# Changing a nanobody against a Sphingomonas MoaD/ThiS family protein

The target was a MoaD/ThiS family protein from Sphingomonas, possibly a single domain of it. Its binding site combined helix, loop and strand, with greasy side chains lying beside charged ones and exposed backbone.

Target sequence: MERVTSAFEYEGLQMNVRFYGRLADLLGEQMKLDMADCSIGQLRAAIADRHPLARAEILSQRVRACVHDVIAGEDHLVGAGGTVEFFPPVSGG

Starting nanobody, 115 residues: QVQLVESGGGLVQAGGSLRLSCAASGFTSSNANMYWYRQAPGKEREWVAAISYKGDITEYADSVKGRFTISRDNAKNTVYLQMNSLKPEDTAVYYCYVFYDGEYWGQGTQVTVSA

All structures and binding effects here were computed, not measured. Numbering runs sequentially along each chain, without an antibody scheme.

In the starting model, the binder's Tyr35 hydrogen-bonded to target His51 and lay against His51, Pro52 and Leu53, while framework Trp47 rested on that proline. Each variant was built on the incumbent, the best design so far, and compared with it.

## Asn33 to Lys, Ala50 to Leu

Lysine in place of Asn33 and leucine in place of Ala50 appeared in the calculations to compromise binding severely. In CDR1, Asn33 had hydrogen-bonded to the backbone of target Leu26; in CDR2, Ala50 had nestled against target Leu53. No reliable complex emerged, perhaps because longer side chains crowded these close contacts.

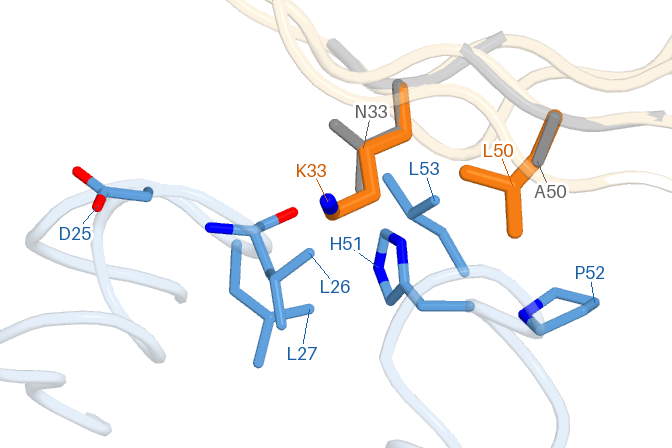
Lys33 and Leu50 near target Leu26 and Leu53, with old side chains gray, new ones orange and target residues blue. Here and below, any dashes link polar atoms that lie close in one sampled model; some don't hold up in repeat predictions, and the text doesn't count them.

## Ile51 to Gly, Ile57 to Gln

The sequence with glycine in place of Ile51 and glutamine in place of Ile57 was predicted to bind far more loosely, with no dependable placement. Within CDR2, Ile51 had only grazed target Leu53, whereas Ile57 had covered target Asp25 and Leu26. Glycine may have loosened the loop, or polar glutamine may have suited the leucine poorly.

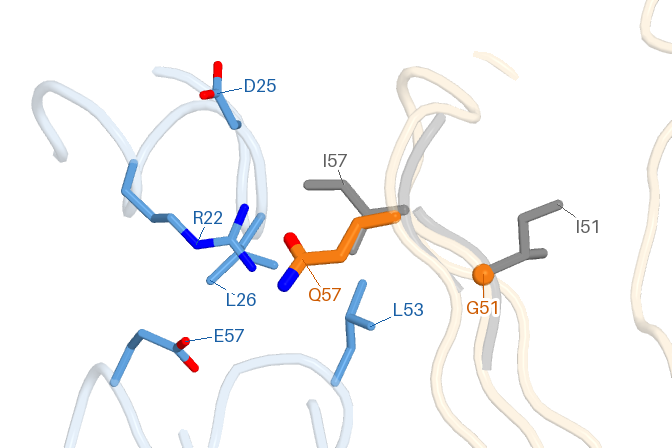
Gly51 and Gln57 with target Asp25, Leu26 and Leu53.

## Ser52 to Leu, Tyr97 to Arg

Leucine in place of Ser52 and arginine in place of Tyr97 likely made a much looser binder, whose position was unresolved. Ser52 in CDR2 had brushed target Asp25 and Leu53, and Tyr97 in CDR3 had hydrogen-bonded to the backbone of target Arg50. Facing one arginine with another could have caused repulsion.

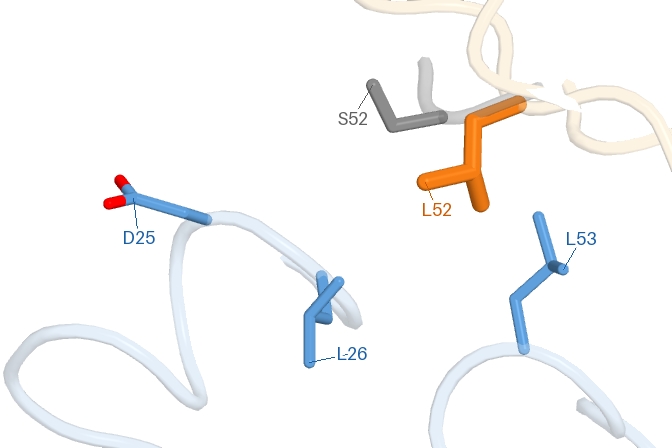
Leu52 beside target Asp25, Leu26 and Leu53.

## Ala50 to Leu, Tyr97 to Phe

With leucine in place of Ala50 and phenylalanine in place of Tyr97, the modelled binder fell far behind the incumbent and found no convincing pose. Phenylalanine lacks the hydroxyl that presumably reached the target's Arg50 backbone, but crowding against target Leu53 was equally plausible.

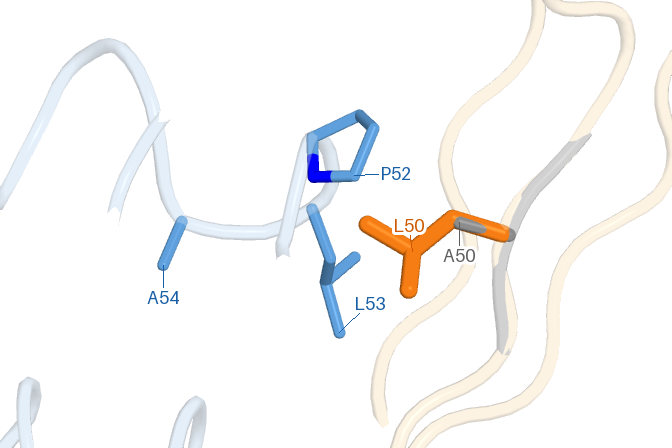
Leu50 beside target Pro52, Leu53 and Ala54.

## Ile51 to Trp, Phe99 to Tyr

Tryptophan in place of Ile51 and tyrosine in place of Phe99 appeared computationally neutral. In CDR3, Tyr99 kept phenylalanine's packing on target Leu33, Arg50 and His51 and added a hydrogen bond to the Lys32 backbone. Trp51 made no lasting contact, and Ile57 left target Asp25 and Leu26, so gain and loss may have cancelled.

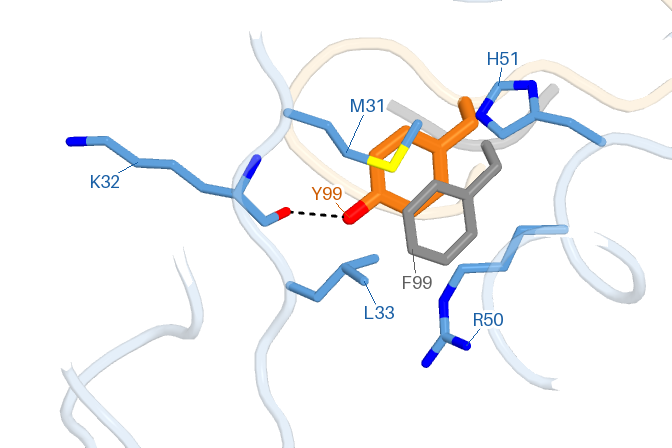
Tyr99 among target Lys32, Leu33, Arg50 and His51.

## Tyr100 to Glu, Asp101 to Asn

The sequence with glutamate in place of Tyr100 and asparagine in place of Asp101 was predicted to bind more tightly, and became the incumbent. Neither side chain at CDR3 position 100 engaged the target steadily. Asp101 had skimmed target Asp34, while Asn101 skimmed Lys32. These faint contacts explained little, though separating like charges may have helped.

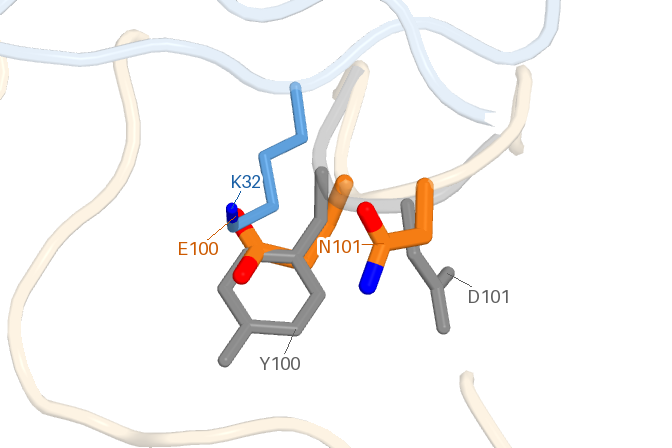
Glu100 and Asn101 with target Lys32.

## Tyr53 to Leu, Tyr97 to Val

Leucine in place of Tyr53 and valine in place of Tyr97 likely weakened binding greatly, leaving no trustworthy complex. Tyr53 in CDR2 had lain on target Gly28 and hydrogen-bonded to the Ala24 backbone. Neither replacement side chain could reproduce the tyrosines' bonds to the target backbone.

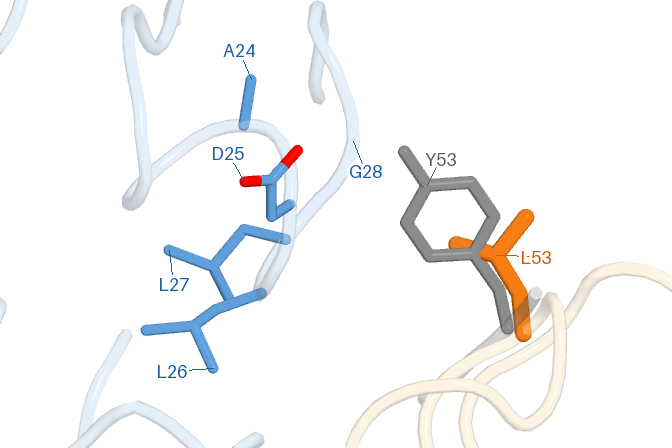
Leu53 of the binder near target Ala24 through Gly28.

## Ile57 to Phe, Phe99 to Trp

With phenylalanine in place of Ile57 and tryptophan in place of Phe99, the binder was expected to underperform the incumbent. Its placement was uncertain, but the larger rings may have fitted poorly over target Leu26 or against Leu33, Arg50 and His51.

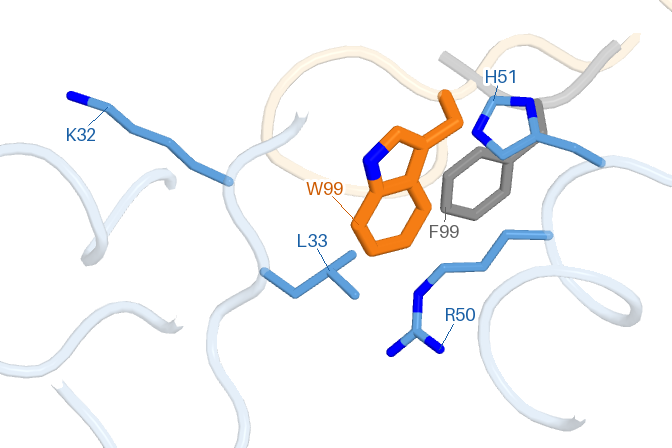
Trp99 near target Lys32, Leu33, Arg50 and His51.

## Asn33 to Val, Tyr53 to His

Valine in place of Asn33 and histidine in place of Tyr53 sharply compromised computed binding, and no pose was secure. Valine's side chain cannot hydrogen-bond to target Leu26, and histidine may have been too short to reach target Ala24.

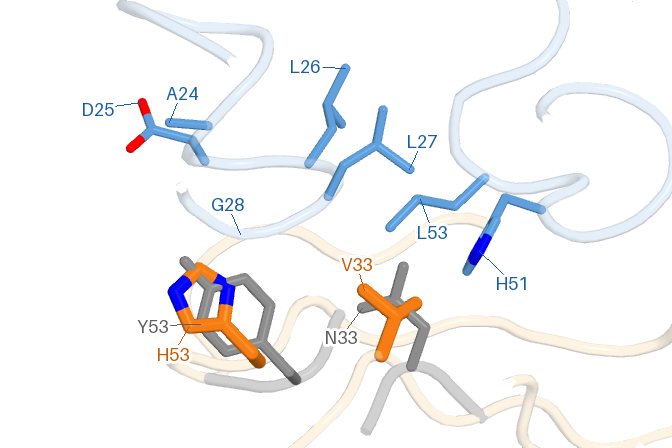
Val33 and His53 near target Ala24, Leu26 and Gly28.

## Asn33 to Ile, Ile57 to Tyr

The sequence with isoleucine in place of Asn33 and tyrosine in place of Ile57 was predicted to bind much more loosely. The complex could not be modelled reliably. Both original residues had met target Leu26, so a lost polar partner or added bulk there might have been responsible.

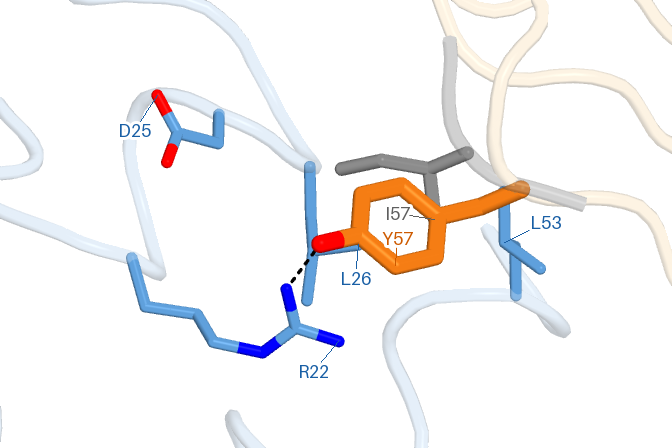
Tyr57 near target Asp25, Leu26 and Leu53.

## Phe99 to Ser, Gly102 to Arg

Serine in place of Phe99 and arginine in place of Gly102 likely made a far tighter binder, and both were carried forward. Ser99 gave up target Leu33 but kept Arg50 and His51. Arg102 lightly touched target Asp34 and Arg50, where glycine had made no steady contact.

The neighbors gained more: Tyr97 now packed against target Arg50, and Asn101 hydrogen-bonded to target Asp34 both backbone to backbone and through a second bond. Removing the ring may have let CDR3 settle closer, with arginine complementing the acidic aspartate, but neither change was tested alone.

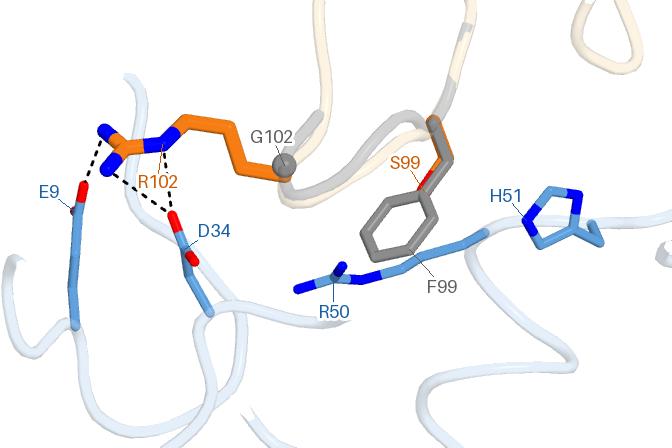
Ser99 and Arg102 with target Asp34, Arg50 and His51.

## Asn33 to Ser, Ile51 to Leu

With serine in place of Asn33 and leucine in place of Ile51, the modelled binder trailed the new incumbent. Ser33 preserved the bond to target Leu26, and Leu51 still grazed target Leu53. Ser52 gained packing on target Leu26 and Tyr53 on Leu27, but hydrogen bonds from Tyr53 to target Ala24 and from Asn101's backbone to target Arg50 disappeared. The packing apparently did not compensate.

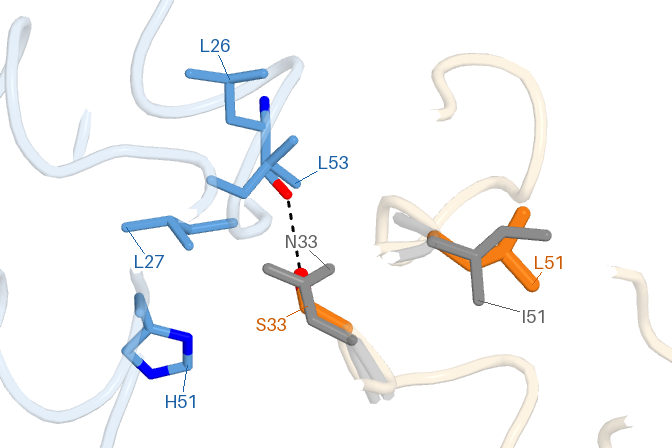
Ser33 and Leu51 with target Leu26, Leu27 and Leu53.

## Ser99 to Asp, Tyr104 to Phe

Aspartate in place of Ser99 and phenylalanine in place of Tyr104 greatly reduced predicted binding. Asp99 kept serine's packing and added a salt bridge to target Arg50, while CDR3 position 104 still made no stable contact. However, Asn101 lost its packing and a hydrogen bond with target Asp34, which may have outweighed the new charge pair.

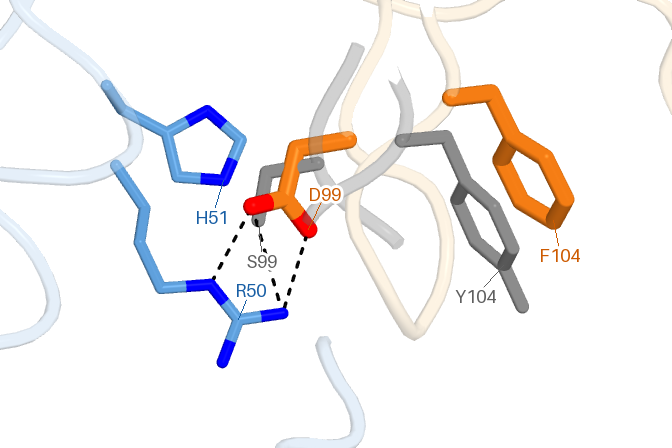
Asp99 and Phe104 with target Arg50 and His51.

## Ile57 to Phe, Arg102 to Tyr

The sequence with phenylalanine in place of Ile57 and tyrosine in place of Arg102 bound far more loosely in the model. Phe57 kept target Leu26 but lost Asp25, and Tyr102 made no persistent contact. Tyr97 lost its bond to target Arg50, and Asn101 lost packing and a hydrogen bond with target Asp34, suggesting that arginine had helped position the loop.

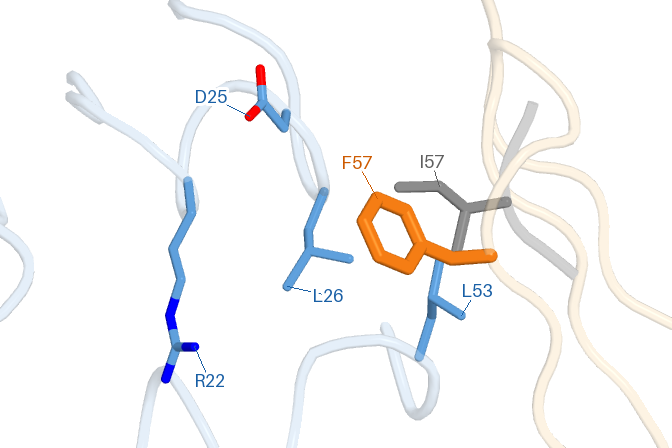
Phe57 beside target Asp25, Leu26 and Leu53.

## Asn101 to Ser, Arg102 to Gly

Serine in place of Asn101 and glycine in place of Arg102 likely made a much weaker binder. Asn101 had bonded to target Asp34 and Arg50, whereas Ser101 merely brushed target Gln14. Gly102 made no steady contact, and Tyr97's hydrogen bond vanished. Even backbone bonds thus seemed to depend on the loop's side chains.

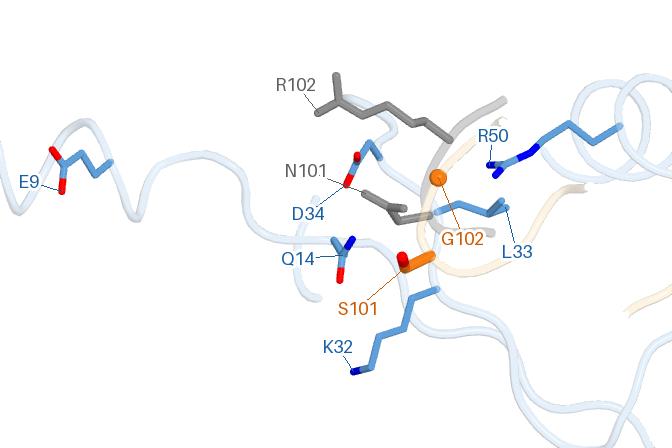
Ser101 and Gly102 with target Gln14, Asp34 and Arg50.

## Ser99 to Leu, Asn101 to Ser

With leucine in place of Ser99 and serine in place of Asn101, the binder was predicted to fall well short of the incumbent and had no credible pose. Serine may again have failed to hold target Asp34, or leucine may have crowded target Arg50 and His51.

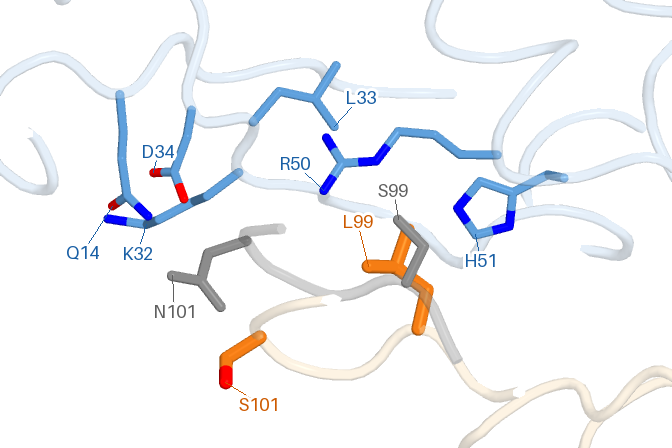
Leu99 and Ser101 near target Asp34, Arg50 and His51.

## Met34 to Arg, Glu59 to Asp

Arginine in place of Met34 and aspartate in place of Glu59 appeared to boost computed binding, and both were kept. CDR1 position 34 had no steady target contact before or after. In CDR2, the shorter Asp59 only grazed target Leu53, which Glu59 had packed against. Tyr53 gained packing on target Leu27 while retaining its Ala24 bond, but the contacts did not clearly explain the improvement.

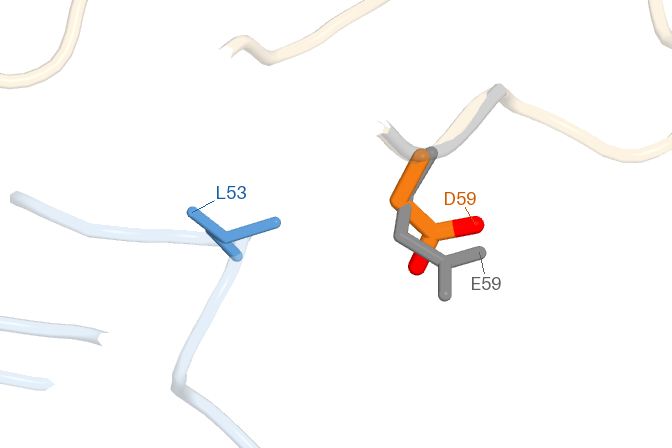
Asp59 beside target Leu53.

## What this target wants from a binder

That last variant was the overall best, predicted to bind far better than the start. It carried Arg34, Asp59, Ser99, Glu100, Asn101 and Arg102. In its confidently modelled interface, Arg102 formed a salt bridge with target Asp34, and Glu103 lay against target Arg50.

Final sequence: QVQLVESGGGLVQAGGSLRLSCAASGFTSSNANRYWYRQAPGKEREWVAAISYKGDITDYADSVKGRFTISRDNAKNTVYLQMNSLKPEDTAVYYCYVSENREYWGQGTQVTVSA

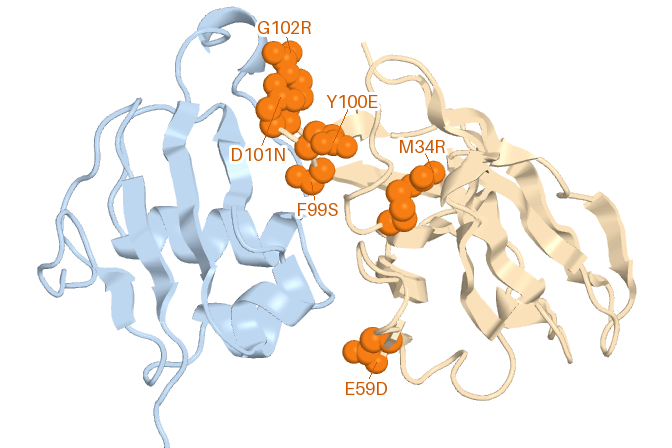
The final complex, with the target pale blue, the binder pale orange and changed side chains as orange spheres.

The predictions favored hydrogen bonds to exposed target backbone: from the binder's Asn33 to Leu26, Tyr53 to Ala24, and Tyr97 to Arg50. Between these, the aromatic Tyr35 and Trp47 and the small Ala50 fitted the target's His51–Leu53 loop, while branched, nonpolar Ile57 covered target Leu26. In CDR3, they favored small, neutral Ser99, the amide of Asn101 and positive Arg102 together, engaging target Asp34 and Arg50.

They disfavored variants with long or greasy residues at binder position 33, leucine at 50, rings or glutamine at 57, or replacements for Tyr53 or Tyr97. Variants that weakened Asn101's hold on target Asp34 also fared badly, even with a new salt bridge nearby. Because changes always came in pairs, each single-position preference remains an inference.